# Side-chain substitutions in a nanobody against a VapC family toxin

A surface that mixes exposed hydrophobic side chains with charged ones poses a double problem: a binder must cover the former without stranding the latter away from water or a partner. The mostly helical site considered here is such a surface, on a type II toxin-antitoxin system VapC family toxin from Chloroflexota.

Target sequence: MPELALLDESVLVQYMAGDDGARMLIDKLLAGEVSLALTASTALHLWSHHVSDRKAEIHMSAMIRFIEQIPLTGDLAKIAGSIQARNRPDVSDEHEEIRLAELKAVNAATALETGMPIYSRDVDWYEGLGCQALSY

Starting nanobody (VHH) sequence: EVQLVESGGRLVRTGGSLRLSCAASGSTSNISVMGWFRQAPGKEREVVALILVEDNDAWHADFVKGRFTISRDNAKNTVYLQMNSLKPEDTAVYYCAANDSVIKKIYWGQGTQVTVSS

Modelled complex:
């Protein structure tokens, strides 16, 4: 059984944009060669910001059914909150920057607590927190 | 357990049409997505089309450009791929797949060969 790995928000965005690395990873998921998960916060982000029409809605709906969703529990929220408090962007309190930092903190907390590696284009950030990060 | 049986693959001429069928049997109540994939010689398996079981909404890969249409017969637990305007590049083994949303398992058929001659 392939080990379960976490996606950050970039993977499905890049996949829908036609990025070759993202397409290879998703093709492996669909072929059953890898197992993938995403956090509920990542799902919220994707539905809120990256589904602009009915065709994209159908595509995202189909893709998410192949991906395990990890709920945001109270324990994970506490860990994610601690990570964000220690790693808050120092240049701005802009709402969008704070929200994206929260998303990354939830991903990091989930990766640390489950032991899952995380696929991301921001490998250095996750490795700096002790996560196992995988490029794609 | 879910079993998938594909049928309908054969030799056809360029420009021809073909309809593939995939019958699902067994414990199918948790199947949420079905689809067609293909694997050409020397290439990786790739997704062709997906269908959501709940409402039969369908997605097709860009490379088929409206030539292929996935559909589903709810009463028979059968998914189809209508393939029109076939090209030699469509030559591949076509696989049916189904996803169980509860146990997160992907089931595969044995594949059906489609060959498009020039």
């Amino acid at each position: 059984m392939p080990e379960l790995a976490l996606l950050d928000e970039s993977v499905l965005v890049q996949y829908m944009a036609g990025d070759d690395g993202a397409r290879m990873l998703i093709d492996k998921l669909l072929a059953g060669e890898v197992s993938l998960a995403l956090t509920a916060s990542t799902a919220l982000h994707l539905w809120s910001h990256h589904v602009s029409d009915r065709k994209a809605e159908i595509h995202m709906s189909a893709m998410i059914r192949f991906i395990e969703q990890i709920p945001l529990t109270g324990d994970l929220a506490k860990i994610a909150g601690s990570i964000q408090a220690r790693n808050r962007p120092d240049v701005s309190d802009e709402h969008e920057e704070i929200r994206l930092a929260e998303l990354k903190a939830v991903n990091a907390a989930t990766a640390l607590e489950t032991g899952m590696p995380i696929y991301s284009r921001d490998v250095d950030w996750y490795e700096g927190l002790g996560c196992q990060a995988l490029s794609y | 357990e879910v079993q998938l049986v594909e049928s309908g693959g054969r030799l056809v001429r360029t420009g021809g049409s073909l309809r593939l069928s995939c019958a699902a049997s067994g414990s199918t109540s948790n199947i949420s997505v079905m689809g067609w994939f293909r694997q050409a010689p020397g290439k990786e398996r790739e997704v062709v089309a997906l269908i959501l079981v709940e409402d039969n909404d369908a997605w097709h890969a860009d490379f088929v450009k409206g030539r292929f249409t996935i559909s589903r017969d709810n009463a028979k637990n059968t998914v189809y791929l209508q393939m029109n305007s076939l090209k030699p590049e469509d030559t591949a083994v076509y696989y049916c797949a189904a996803n169980d949303s509860v146990i997160k398992k992907i089931y595969w058929g044995q594949g059906t060969q489609v060959t498009v001659s020039s």

All structures and rankings here come from computed predictions, and none from measurement. Residues are numbered sequentially along each chain, without an antibody numbering scheme. Each candidate is made from the best design so far and compared with it.

## D57->T and A58->D

In the binder's CDR2, D57 forms a salt bridge with target R54 and rests against target I58, which binder A58 only grazes. With both substitutions, predicted affinity falls. The candidate cannot be placed reliably on the target. Loss of the salt bridge is a plausible cause, but the effects of the two changes cannot be separated.

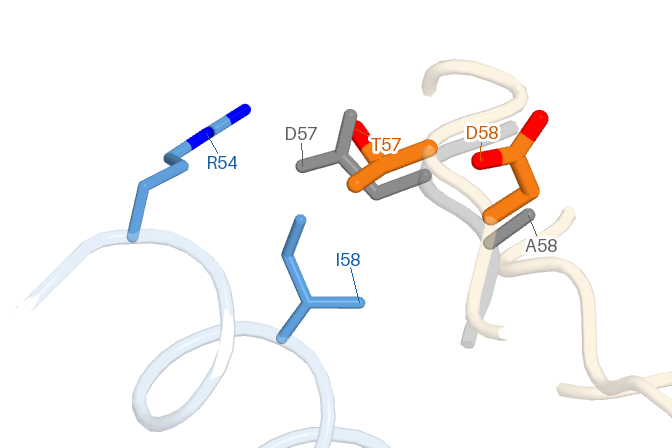
D57->T and A58->D near target R54 and I58, with old side chains in gray, new ones in orange and target residues in blue. In every panel, a dashed line is a polar contact in that particular model; the text goes by what most predictions agree on, which may be fewer bonds.

## L52->T and N99->W

L52 in CDR2 lies against target S61 and A62, while N99 in CDR3 hydrogen-bonds to the backbone of target R65 and touches F66. This candidate is a far poorer predicted binder, and its position on the target is uncertain. Threonine offers less nonpolar surface, and tryptophan puts bulk in place of a small hydrogen-bonding group. Either could be responsible.

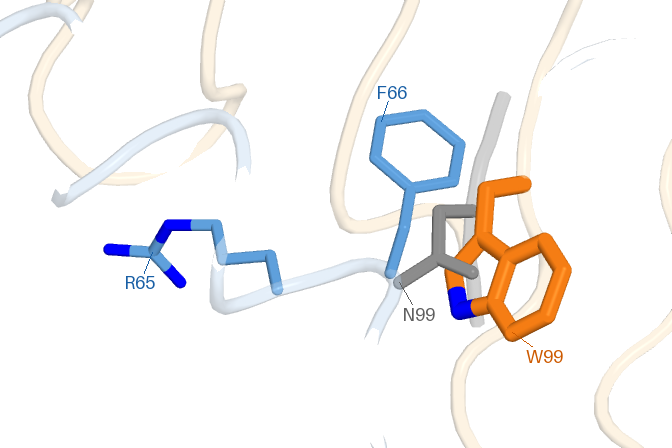
N99->W beside target R65 and F66.

## K104->R

K104 in CDR3 leans on target E68. Arginine leaves predicted affinity essentially unchanged, so the starting design stays. R104 keeps the E68 contact and hydrogen-bonds to the backbone of target I67, while binder R45 now touches target A31. The contacts do not explain why these additions bring no benefit.

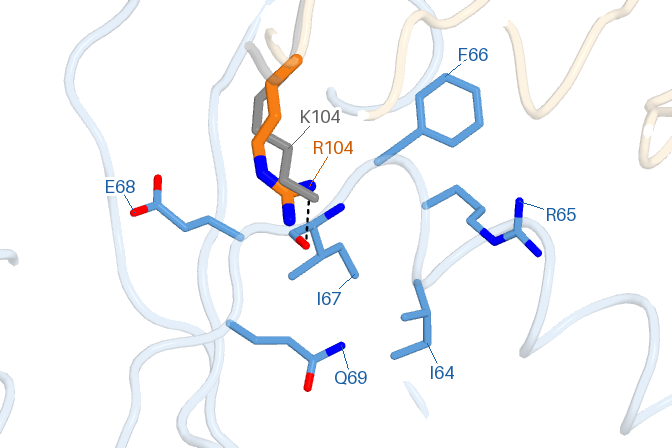
K104->R alongside target residues I64 to Q69.

## L52->M and K104->Y

These substitutions replace the CDR2 leucine touching target S61 and A62 and the CDR3 lysine touching target E68. Predicted affinity rises, and the candidate becomes the best design so far.

M52 keeps the leucine's partners, and Y104 spans target I67 and E68. Nearby, binder I106 reaches target L29, and binder W108 gains a hydrogen bond to the backbone of target L30 while losing contact with A31. The broad tyrosine ring may seat CDR3 better, although this pair isolates neither change.

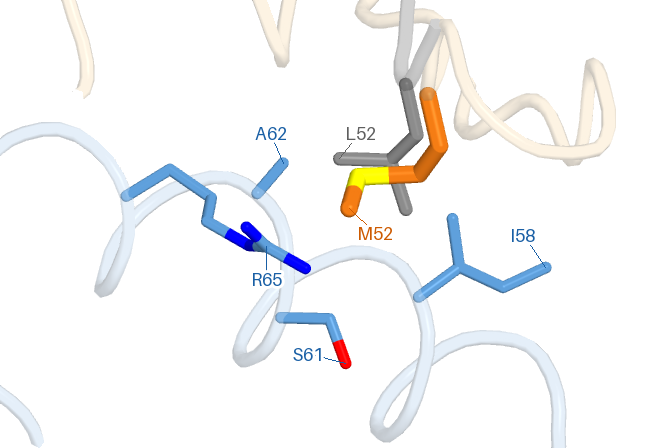
L52->M with target I58, S61, A62 and R65.

## W59->L

In the best design so far, W59 in CDR2 covers target K55, I58 and H59. The leucine variant is predicted to bind much more weakly. No dependable model of its complex emerges, but leucine is probably too small to cover the same stretch of helix as the indole ring.

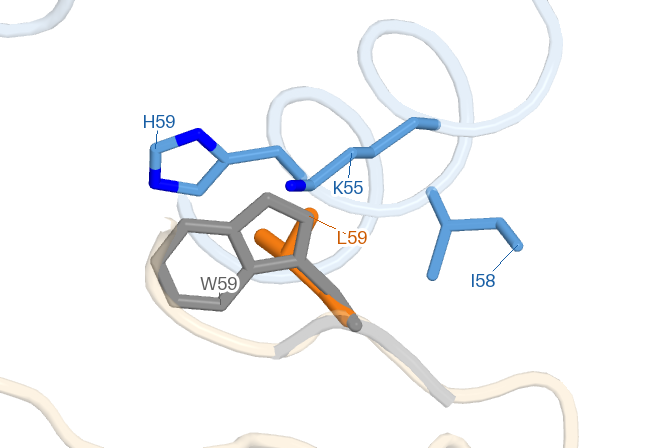
W59->L, laid onto the earlier design's pose, with target K55, I58 and H59.

## S32->R and D57->K

S32 in CDR1 brushes target R65, and D57 in CDR2 pairs with target R54 while touching I58. Predicted affinity is far lower, and the binding geometry is unresolved. Each substitution would bring a positive charge near a target arginine, so repulsion at either position is a reasonable explanation.

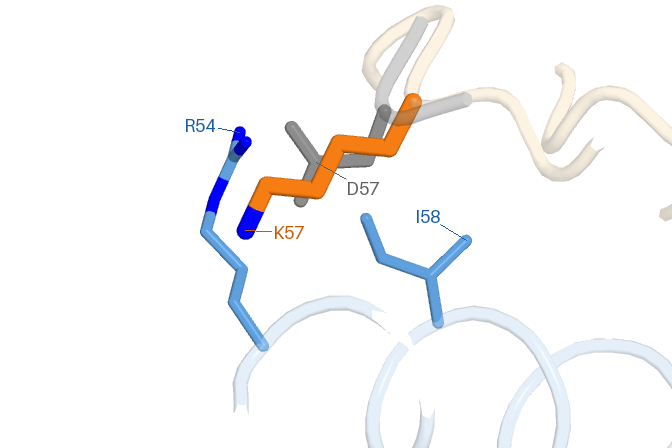
D57->K near target R54 and I58.

## S32->A

Here the CDR1 serine, with its marginal contact to target R65, changes alone. The candidate is about level by the score, and serine is retained. A32 sits against R65, and the result suggests that the serine hydroxyl contributes little.

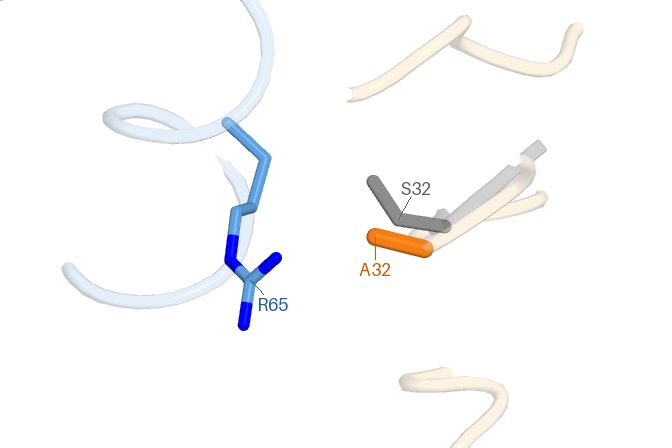
S32->A next to target R65.

## Y104->L

The CDR3 tyrosine lies across target I67 and E68, where a loop leads into a strand. Predicted affinity falls sharply with leucine. L104 touches only E68, binder I106 loses target L29, and binder W108 loses its hydrogen bond to target L30. The ring therefore appears to provide reach and may help position neighbouring binder residues.

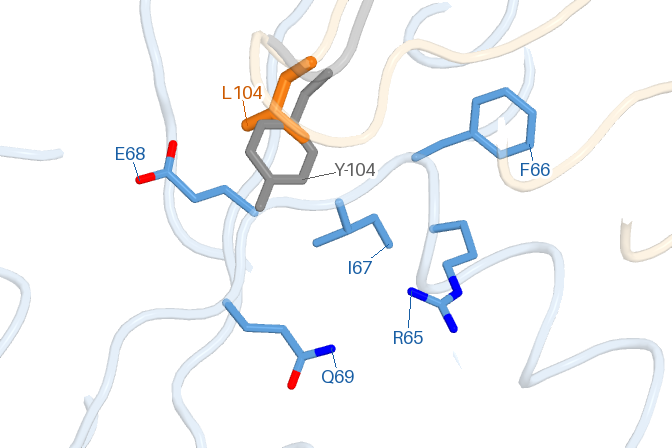
Y104->L alongside target residues R65 to Q69.

## I106->F

I106 in CDR3 meets a hydrophobic patch formed by target L29, L30 and F66. Phenylalanine makes a poorer predicted binder and is not kept. F106 still touches L30 and F66, but not L29. Since the side chain remains nonpolar, the likely difficulty is fitting a larger, rigid ring into this space.

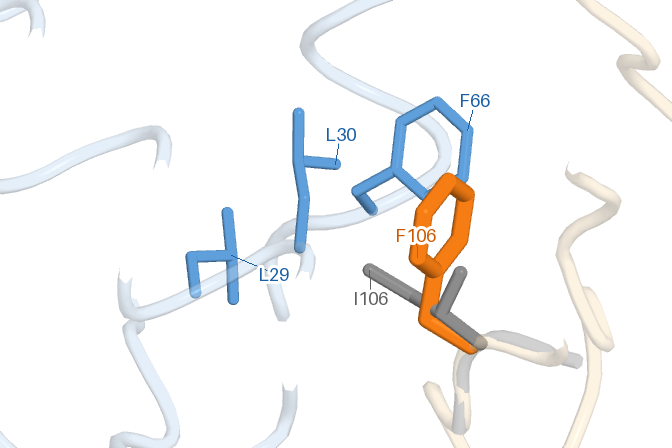
I106->F with target L29, L30 and F66.

## D57->Y

This substitution alone removes the CDR2 carboxylate that pairs with target R54, on a side chain that also contacts I58. The candidate is markedly inferior by the score. Its new contacts cannot be assigned with confidence. Loss of the charge pair is a likely cause, and the bulk of tyrosine may add to it.

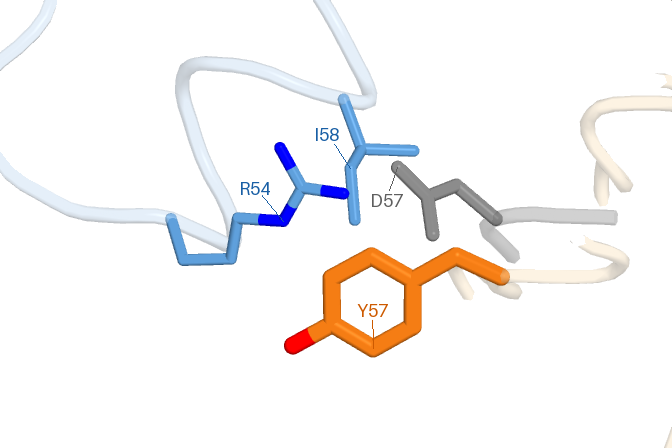
D57->Y near target R54 and I58.

## I106->V

Valine shortens by one carbon the CDR3 side chain that touches target L29, L30 and F66. The candidate is predicted to bind more tightly and becomes the best design so far. V106 keeps L30 and F66 and gives up L29, so the contacts alone do not explain the gain. Taken with the phenylalanine result, it suggests that a compact side chain fits more comfortably and that the L29 contact is dispensable.

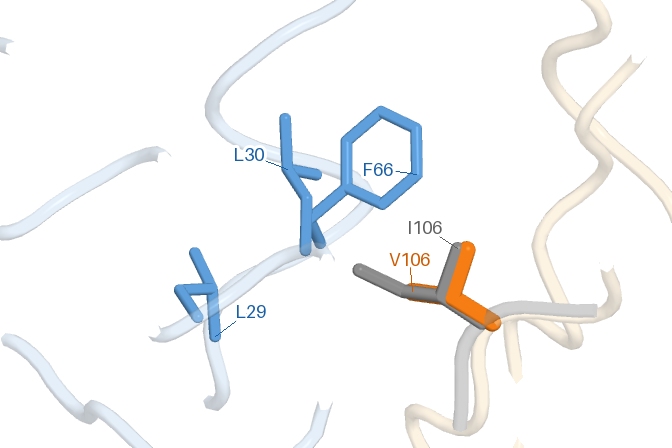
I106->V with target L29, L30 and F66.

## Y104->R

With V106 in place, Y104 in CDR3 still contacts target I67 and E68. Predicted affinity is lower with arginine, which retains only E68. A positive charge near this glutamate seems to be worth less than the tyrosine's packing across both residues.

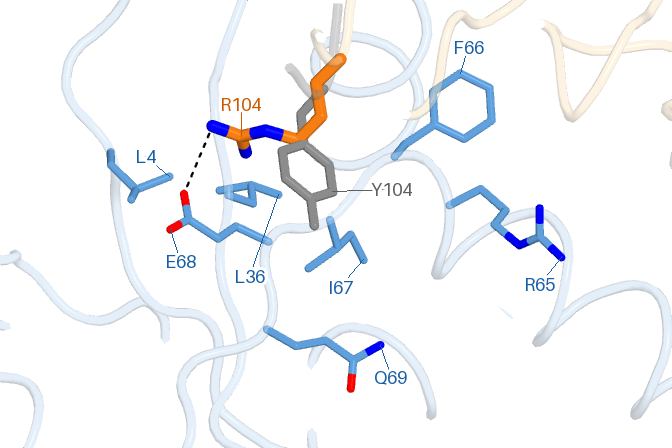
Y104->R with target L4, L36 and residues R65 to Q69.

## Y104->I

Isoleucine puts a branched aliphatic side chain in place of the same ring over target I67 and E68. The result is a much poorer predicted binder, and tyrosine stays. I104 makes only glancing contact with target F66, I67 and E68. As with leucine, hydrophobicity apparently cannot make up for a shorter reach.

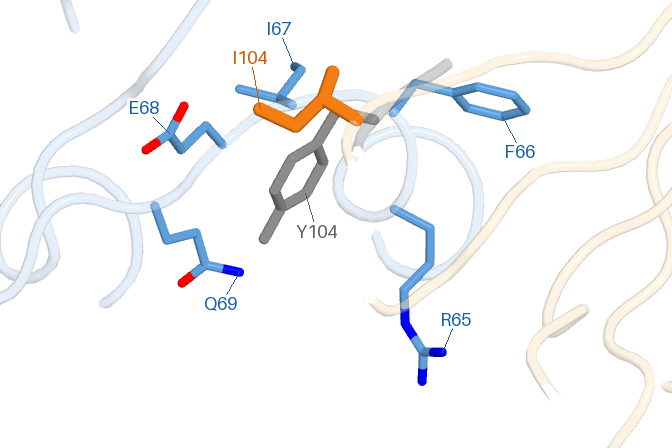
Y104->I alongside target residues R65 to Q69.

## D57->M and W59->H

Both positions are in CDR2, where D57 engages target R54 and I58, and W59 rests on target K55, I58 and H59. Predicted affinity falls steeply.

M57 keeps the I58 contact but has no salt bridge. The new binder histidine touches and hydrogen-bonds to the target's H59, without reaching K55 or I58. The backbone hydrogen bond from binder H60 to target K55 also disappears, as does the contact between binder V106 and target L30. Lost charge pairing and a smaller ring may both contribute.

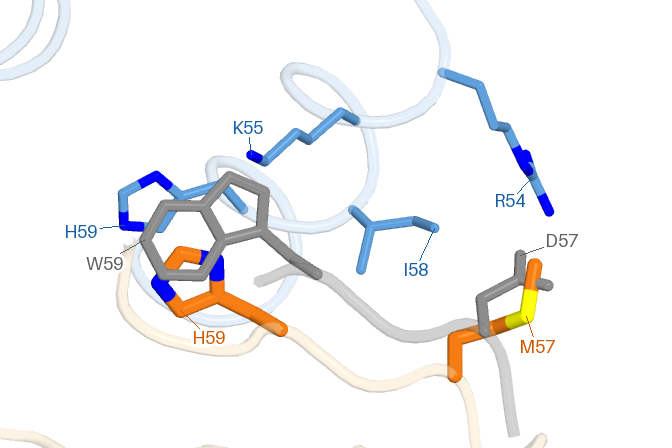
W59->H and D57->M with target R54, K55, I58 and H59.

## M52->I

In the best design so far, M52 in CDR2 contacts target S61, A62 and R65. Predicted affinity is higher with isoleucine, and the substitution is kept. I52 has the same partners, so the contacts offer no direct explanation. A branched, less flexible side chain may fit this helix face more snugly or lose less freedom on binding.

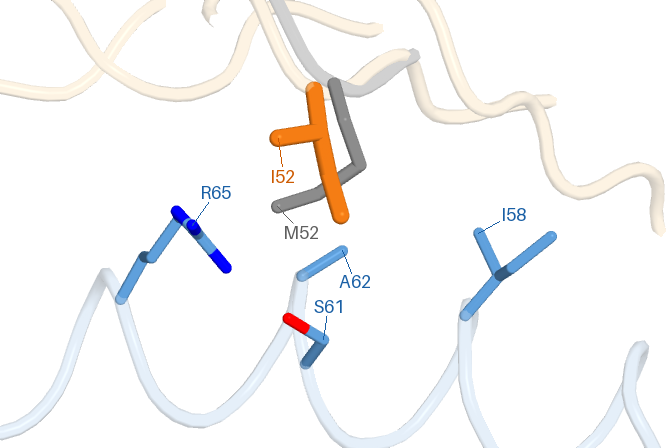
M52->I with target I58, S61, A62 and R65.

## L52->I, K104->Y and I106->V together

The best design overall differs from the start by these three substitutions. It is a far better predicted binder than the start, and its interface is modelled with confidence.

Final sequence: EVQLVESGGRLVRTGGSLRLSCAASGSTSNISVMGWFRQAPGKEREVVALIIVEDNDAWHADFVKGRFTISRDNAKNTVYLQMNSLKPEDTAVYYCAANDSVIYKVYWGQGTQVTVSS

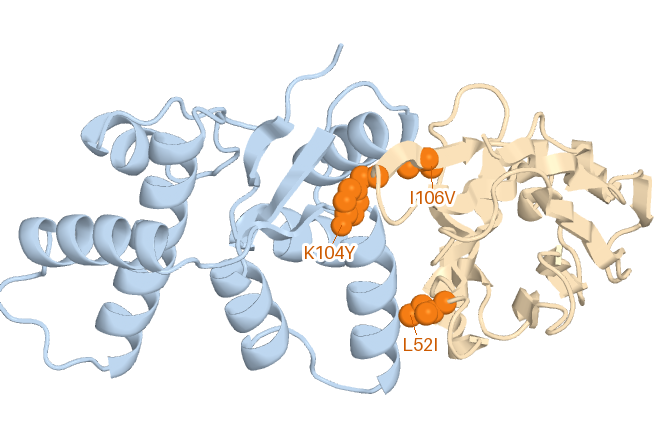
The whole final complex, with the target in pale blue, the binder in pale orange and the side chains from L52->I, K104->Y and I106->V as orange spheres.

## What this target wants from a binder

Along the target's helical stretch from R54 to F66, the predictions favor a CDR2 that combines acidic and nonpolar side chains: D57 paired with target R54, a broad W59 over target K55, I58 and H59, and a branched I52 against target S61, A62 and R65. In CDR3, they favor an aromatic Y104 across target I67 and E68, and a compact V106 against target L30 and F66. Binder position 32 accepts serine or alanine about equally.

Other modelled contacts support the interface, although no candidate tests them individually. Binder E54 and D62 form salt bridges with target R65 and K55, respectively, and binder N99 hydrogen-bonds to the R65 backbone. Binder V33 touches target A62, R65 and F66, while framework residues F37 and W108 cover target L30.

The predictions argue against giving up the acid at binder position 57, shrinking the side chain at 59, placing a shorter aliphatic residue at 104 or adding a bulky ring at 106.